# A helical minibinder against a DUF1653 domain

The surface covered by the binder was a patch of β-strands and adjoining loops on a DUF1653 domain-containing protein from the Microgenomates group. It offered a mixture of hydrophobic side chains, charged groups and exposed backbone, which the 92-residue minibinder met with its second and third helices. All structures and all shifts in binding were computed, and none was checked by experiment.

Target sequence: MKHKTQEELQKEVSNALGKVKVGELYVHYKHPDKYYVVEFVGVLENFEEVCVGYRALYGKGILWVRTLKDFMAKVEVEGKRVKRFSYVK

Starting binder: RREFASNREALRLAEAIVSEFAESLPDGGDPEEVLQRVLRKYLARLNRRFEAYIQENLPDGDPRERQRAVRRFVRIRRRLKRIVRRRVRALQ

In silico complex, binder last:
Amino acid sequence: MKHKTQEELQKEVSNALGKVKVGELYVHYKHPDKYYVVEFVGVLENFEEVCVGYRALYGKGILWVRTLKDFMAKVEVEGKRVKRFSYVK
Amino acid sequence: RREFASNREALRLAEAIVSEFAESLPDGGDPEEVLQRVLRKYLARLNRRFEAYIQENLPDGDPRERQRAVRRFVRIRRRLKRIVRRRVRALQ
Repeated sequence: MKHKTQEELQKEVSNALGKVKVGELYVHYKHPDKYYVVEFVGVLENFEEVCVGYRALYGKGILWVRTLKDFMAKVEVEGKRVKRFSYVK
Repeated sequence: RREFASNREALRLAEAIVSEFAESLPDGGDPEEVLQRVLRKYLARLNRRFEAYIQENLPDGDPRERQRAVRRFVRIRRRLKRIVRRRVRALQ
């Protein structure tokens, strides 16, 4: 497996910070009134994959982690493709 | 019970953000990048204030009370951003 340089990882993190807004609110498509704060963008060491940390503002305030790709993915709902997480302006 | 924040506080925060944006802009760089950097700093502070507010006022709170607090937090953030964007646009 090819390992990325520190420079390559930094570039990927910087690109991710242009796509996901740290400190901002997002909602999941299934529950549009349950908000999350994106807390960080980082690299999962074992897979060298950029991940997003986001904290629920409901329940126990769990801090969740997903890959950037999965966080930004679209899912199919009733024949339409919608964002898994939507930014709250 | 004390509410999280007020419209007056949103205005004061917006004024602080715009002031810091204007002071930071002459150092060069893209105005949008400067604005986002300043916004990120103040929003991080506001997020921490909200977490503290929940802990102090709603530690085992009713889900309905928590939802109302979150909705107010969202409204205050939206008002703050709207004021900032309007004033920054007026500077350019």

Each mutant was built on the best design so far, called the parent sequence, and compared with it.

## Around the target's Gly23 and Glu24

The first mutant was Arg40→Ala + Asn47→His + Arg66→Met. The binder's Asn47 had hydrogen-bonded to the backbone of target Gly23, while Arg40 grazed target Val22 and Arg66 grazed target Leu57, Tyr58 and Gly59. Predicted affinity fell sharply, and no reliable bound arrangement emerged. Disturbing the Asn47 bond was a plausible cause, though the three mutations could not be separated.

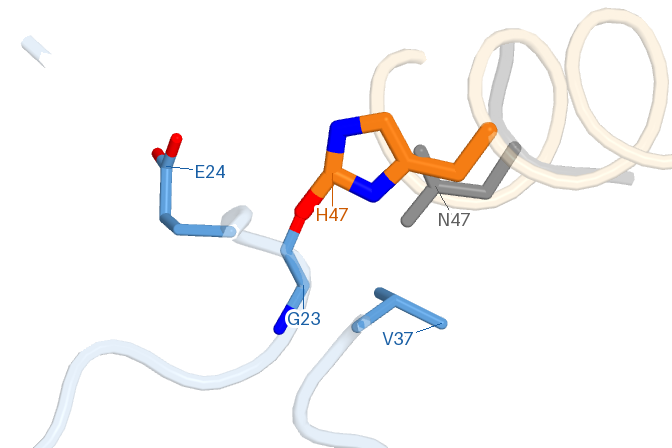
Binder Asn47→His near target Gly23, Glu24 and Val37, with the old side chain in gray, the new one in orange and target residues in blue. Only one of the repeated predictions is pictured each time, with dashes for its possible hydrogen bonds; a bond that most other predictions lack is treated as absent in the text.

Lys81→Arg changed a helix 3 residue that formed a salt bridge with target Glu24 and a hydrogen bond with target Tyr87. The mutant was inferior by the score. Arginine made both of the same interactions, so the contacts did not explain the difference.

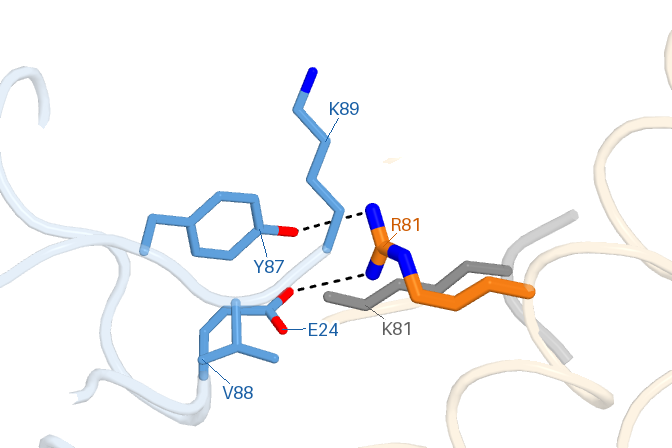
Binder Lys81→Arg with target Glu24, Tyr87, Val88 and Lys89.

Val70→Ile + Phe73→Tyr + Lys81→Glu altered the same lysine and two hydrophobic residues. Val70 had rested on target Tyr35 and Leu57, and Phe73 on target Leu25 and Leu57. By the model, this mutant was far less likely to bind, and its placement was uncertain. A carboxylate facing Glu24 would replace attraction with repulsion, although the added bulk at 70 and 73 may also have mattered.

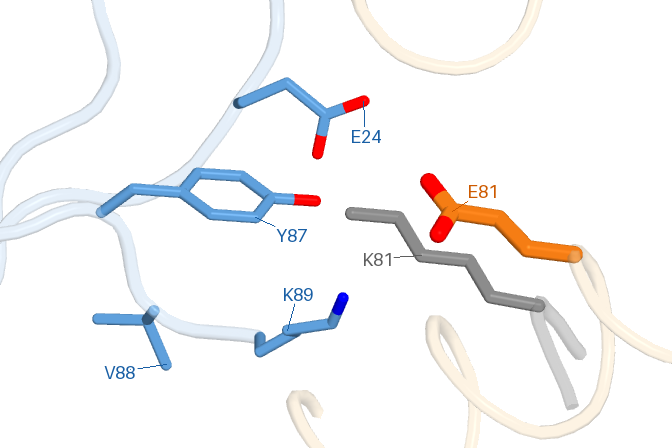
Binder Lys81→Glu beside target Glu24, Tyr87, Val88 and Lys89.

Arg77→Glu reversed another charge. The arginine had paired with target Glu24, hydrogen-bonded to the Gly23 backbone and lain against Leu25. The mutation was predicted to be strongly deleterious, leaving no dependable model of the complex. Glutamate could not donate that hydrogen bond and probably repelled Glu24 as well.

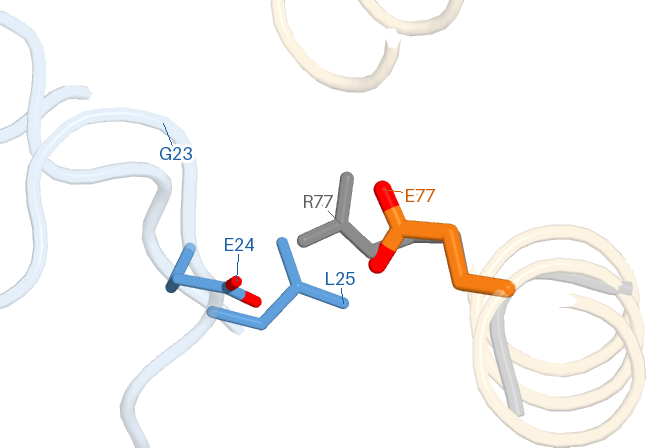
Binder Arg77→Glu, overlaid on the parent's pose, with target Gly23, Glu24 and Leu25.

Leu43→Ile + Arg77→Lys + Arg78→Leu changed Arg77 again, together with Leu43, which brushed target Gly23 and Glu24, and Arg78, which hydrogen-bonded to the backbone of target Lys89. The mutant was far inferior by the score and could not be placed with confidence. Keeping a positive charge at 77 was therefore not enough in this combination, which also removed the hydrogen-bond donor at 78.

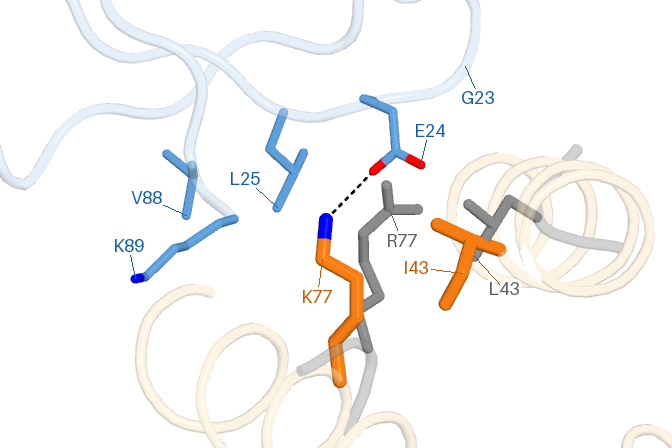
Binder Arg77→Lys and Leu43→Ile with target Gly23, Glu24, Leu25, Val88 and Lys89.

## Helix 2 and the helix 3 face beside it

Val38→Ala shortened a helix 2 residue that had no lasting contact with the target. It was predicted to be neutral, and the parent sequence was kept. Alanine made no steady contact either, as expected for a position outside the interface.

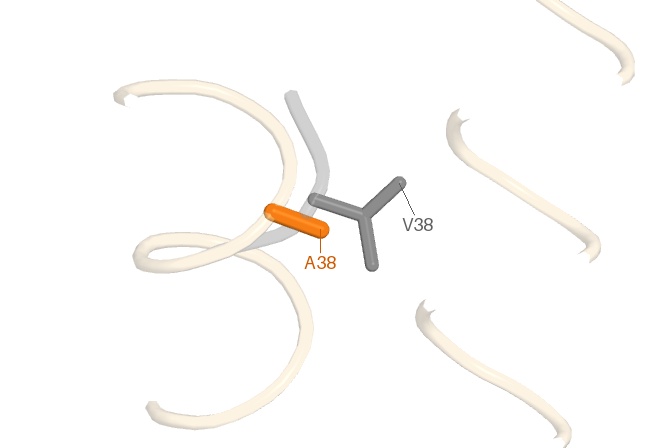
Binder Val38→Ala, with no target residue near enough to be drawn.

Leu43→His + Val70→Met + Val74→Leu replaced the leucine near target Gly23 and Glu24, plus two valines. Val70 had sat on target Tyr35 and Leu57, and Val74 on target Leu25 and Tyr35. Predicted affinity dropped steeply, and the model found no convincing pose. Longer side chains may have crowded a patch where valines already fitted, but the polar histidine could have contributed too.

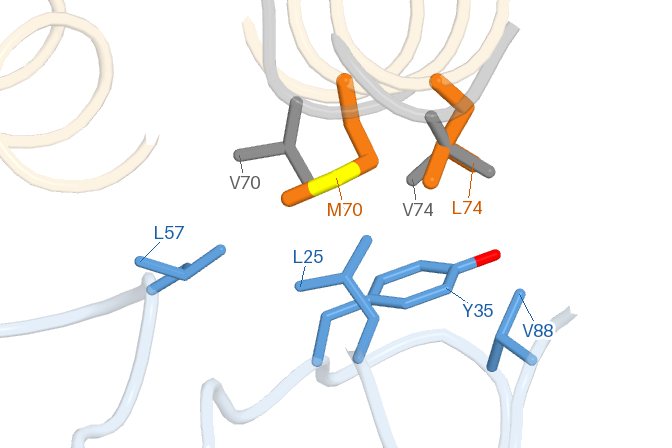
Binder Val74→Leu and Val70→Met with target Leu25, Tyr35, Leu57 and Val88.

Glu51→Met + Arg77→Ile + Arg78→His removed an acid lying close to the like-charged target Glu39. It also replaced the arginines that reached target Gly23, Glu24 and Leu25 (Arg77) and the Lys89 backbone (Arg78). The result was much less likely to bind, by the model, with no trustworthy pose. Any relief of repulsion was perhaps outweighed by losing both arginines at once.

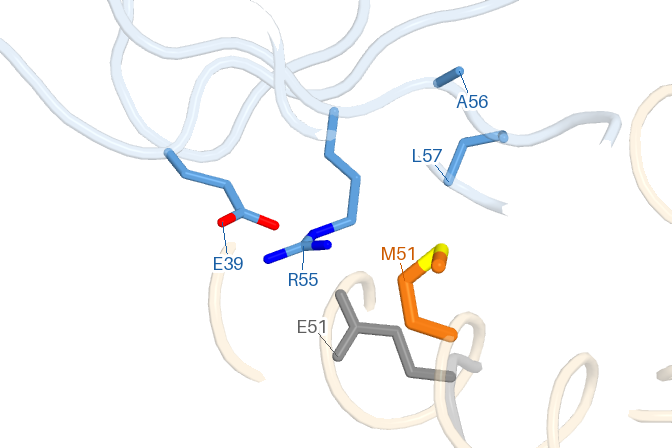
Binder Glu51→Met near target Glu39, Arg55, Ala56 and Leu57.

Ala44→Leu enlarged a helix 2 residue that had made no steady contact with the target. It was predicted to be beneficial, and this mutant became the parent sequence. Leu44 packed against target Val22, Gly23 and Glu39. Its neighbours gained packing too: Arg40 on target Val22, Asn47 on target Val37 and Glu51 on target Arg55. The leucine apparently filled space that alanine had left empty, helping helix 2 settle against the target.

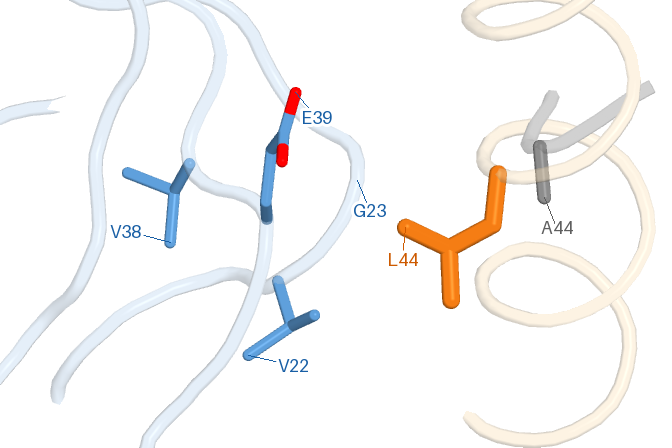
Binder Ala44→Leu with target Val22, Gly23, Val38 and Glu39.

Lys81→Arg was then tried on the new parent, where the lysine still engaged target Glu24 and Tyr87. Predicted affinity fell. Arginine kept the salt bridge but lost the hydrogen bond to Tyr87. Because the earlier Arg81 mutant had retained that bond and also done worse, its loss was at most a partial explanation.

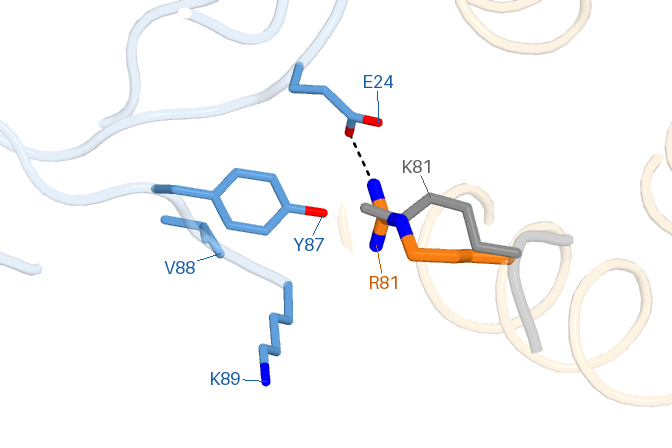
Binder Lys81→Arg alongside target Glu24, Tyr87, Val88 and Lys89.

Arg40→Ser replaced a long, charged side chain that lay against target Val22. The mutant was superior by the score and was carried forward. Ser40 hydrogen-bonded to the Val22 backbone. Elsewhere, the binder's Gln36 gained packing on target Lys21 and a hydrogen bond to Glu24, while Arg66 bonded to the backbone of target Gly59. A small hydroxyl side chain probably allowed a closer approach to the Val22 loop while satisfying its exposed backbone.

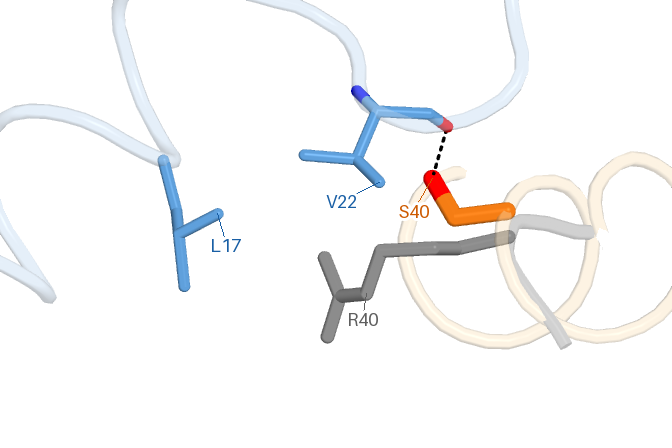
Binder Arg40→Ser with target Leu17 and Val22.

Leu43→Phe + Glu51→Leu + Arg77→Ile spanned both helices. Leu43 by now packed on target Gly23 and Glu24, Glu51 remained near target Glu39, and Arg77 still contacted Gly23, Glu24 and Leu25. Predicted affinity rose, making this the parent sequence. Phe43 covered Gly23 and Glu24, Leu51 lay against target Arg55, and Ile77 kept only the Leu25 contact. Ser40 added packing on Val22, while Arg78 packed on target Val88 and regained its bond to the Lys89 backbone.

No single mutation could take the credit. A flat ring suits the open surface over a glycine, and leucine removed a like-charge pairing, so both may have helped. The salt bridge from position 77 was evidently dispensable here. Ile77 had also appeared in a much poorer mutant, but with different partners, without Arg78 and before Leu44 and Ser40 were present.

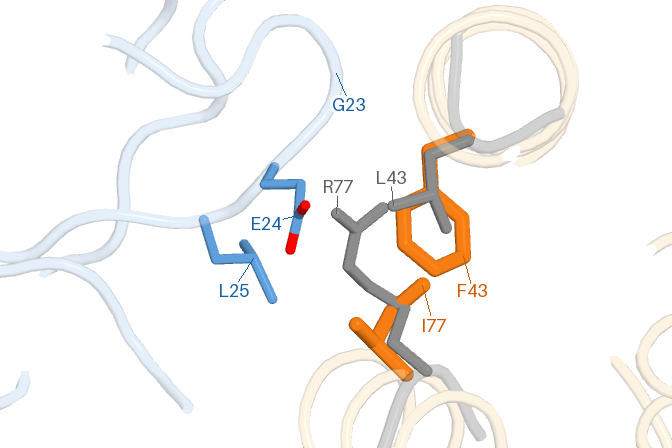
Binder Leu43→Phe and Arg77→Ile with target Gly23, Glu24 and Leu25.

## The edge near the target's Tyr87

Arg12→Ala + Gln36→Arg + Lys81→Arg came next. Arg12, on helix 1, had no regular target contact, and Gln36 touched target Lys21 and Glu24. Lys81 bonded to target Glu24, Tyr87 and now the Val88 backbone. The combination was predicted to be deleterious. Ala12 stayed clear of the target, Arg36 traded the glutamine's contacts for a bond to the backbone of target Leu17, and Val70 lost its packing on target Tyr35. Arg81 added packing on Tyr87 and Lys89 and a bond to the Lys89 backbone, and Arg78 also packed on Lys89. These extra contacts at the edge seemingly failed to offset losses elsewhere.

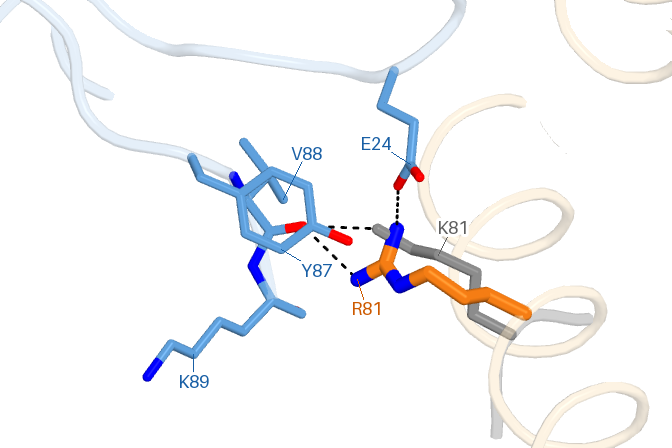
Binder Lys81→Arg and the nearby target Glu24, Tyr87, Val88 and Lys89.

Arg85→Tyr changed a residue that only skimmed target Tyr87. By the model, the mutant was less likely to bind. Tyrosine made equally little contact, and the distant hydrogen bond between binder Gln36 and target Glu24 disappeared. The local contacts offered no clear explanation.

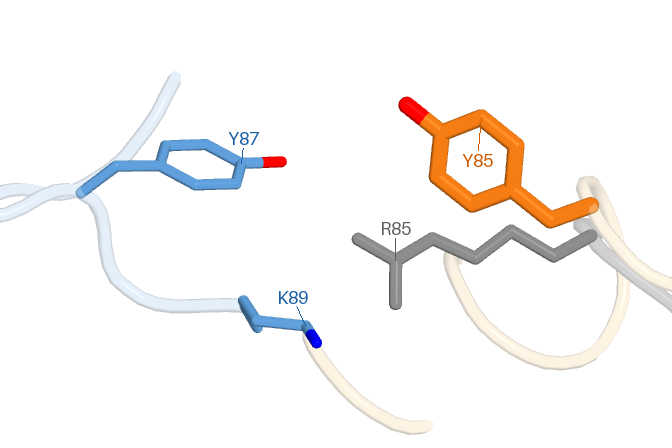
Binder Arg85→Tyr near target Tyr87 and Lys89.

## Around the target's Leu57

Asn47→Pro + Arg66→Met + Phe73→Tyr altered two hydrogen-bond donors and an aromatic residue. Asn47 had bonded to the target's Gly23 backbone and touched Val37, Arg66 had bonded to its Gly59 backbone, and Phe73 had rested on its Leu57. Predicted affinity fell a long way. Pro47 retained only the Val37 contact, Met66 hardly reached Gly59, and Tyr73 stayed on Leu57. Leu51 gained packing on Leu57, while Ser40 lost its packing on target Val22. The two missing backbone bonds, and a proline likely to distort helix 2, could together account for the decline.

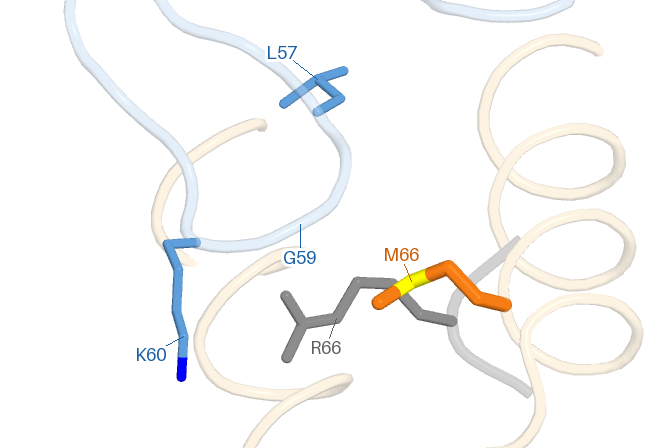
Binder Arg66→Met with target Leu57, Gly59 and Lys60.

Ser40→Leu + Phe43→Val + Val70→Pro replaced the serine bonded to target Val22, the ring over target Gly23 and Glu24, and the valine on target Tyr35 and Leu57. This was predicted to be severely deleterious, and no credible complex was obtained. Each mutation carried a plausible cost: leucine lacks the hydroxyl, valine covers less surface than phenylalanine, and proline disrupts helices.

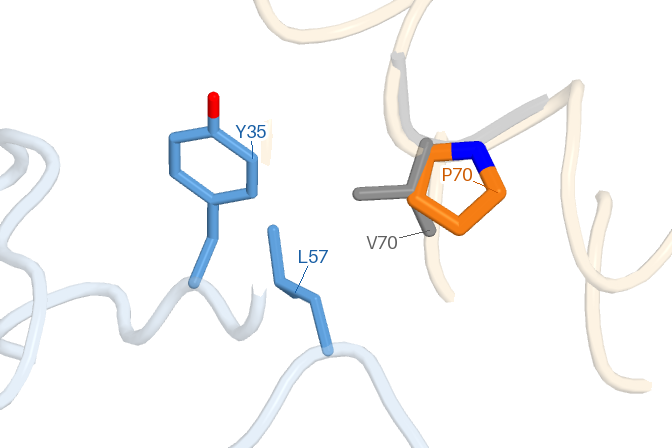
Binder Val70→Pro, overlaid on the parent's pose, with target Tyr35 and Leu57.

Ser40→Asp + Leu51→Ile + Lys81→Ala changed the residues contacting target Val22 (Ser40), Arg55 (Leu51), and Glu24, Tyr87 and Val88 (Lys81). The mutant was greatly inferior by the score, with no well-defined position on the target. Alanine could make none of the lysine's polar bonds and aspartate is a poor hydrogen-bond donor, so either might have been responsible. The effect of isoleucine could not be judged separately.

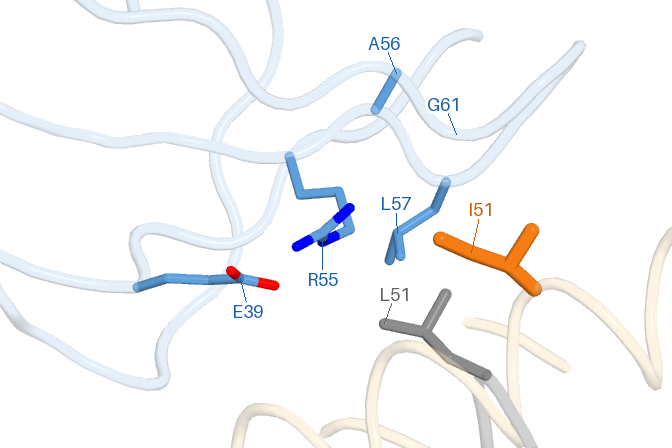
Binder Leu51→Ile with target Glu39, Arg55, Ala56, Leu57 and Gly61.

Ile54→Lys put a charge at a helix 2 position with no persistent target contact. Predicted affinity was essentially unchanged, and the parent sequence stayed. Lys54 hydrogen-bonded to the backbone of target Leu57, but Arg66 lost its bond to target Gly59. The gain and the loss may simply have cancelled.

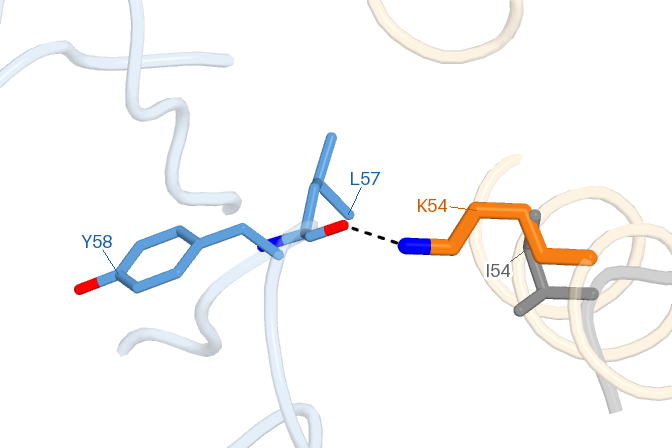
Binder Ile54→Lys with target Leu57 and Tyr58.

## The whole interface

The best design carried Arg40→Ser + Leu43→Phe + Ala44→Leu + Glu51→Leu + Arg77→Ile. By the model, it was far more likely to bind than the starting binder, and its interface was predicted with confidence.

Final binder: RREFASNREALRLAEAIVSEFAESLPDGGDPEEVLQRVLSKYFLRLNRRFLAYIQENLPDGDPRERQRAVRRFVRIIRRLKRIVRRRVRALQ

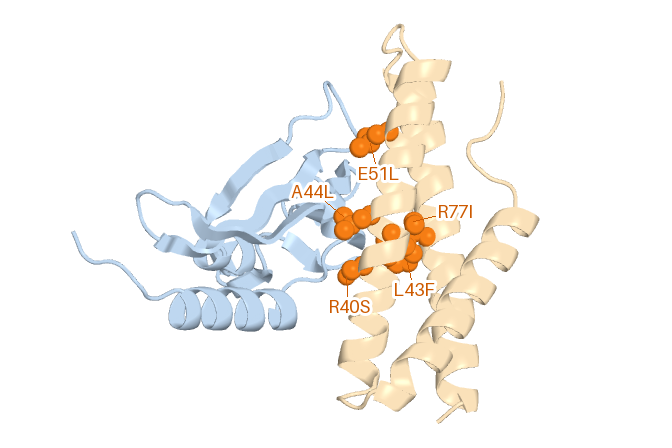
The final complex, with the target in pale blue, the binder in pale orange and the side chains that differ from the start as orange spheres.

On helix 2, the predictions favored a close fit to the target's Val22–Glu24 stretch. The clearest evidence, from single mutations, was for a larger hydrophobic residue, leucine, at binder position 44 and a small hydrogen-bond donor, serine, at 40. Phe43 over target Gly23, Leu51 against target Arg55 and Ile77 on target Leu25 were favored as a set.

On helix 3, the favored designs kept Val70, Phe73 and Val74 on the hydrophobic patch formed by target Leu25, Tyr35 and Leu57. Lysine was preferred to arginine at 81, where it met target Glu24 and Tyr87. The binder's Asn47, Arg66 and Arg78 bonded to the target backbone at Gly23, Gly59 and Lys89 respectively, and Gln36 bonded to Glu24. Apart from Lys81, these residues were changed only in combinations, so their individual importance remained uncertain.

The predictions argued against acidic residues facing target Glu24, most directly at binder position 77, and against tyrosine at 85. More tentatively, they disfavored prolines in the contacting helices, larger side chains at 70 and 74, and the removal of donors to the target backbone. An added contact was not sufficient in itself, and what the predictions favored was new packing or hydrogen bonding that left the rest of the interface well seated.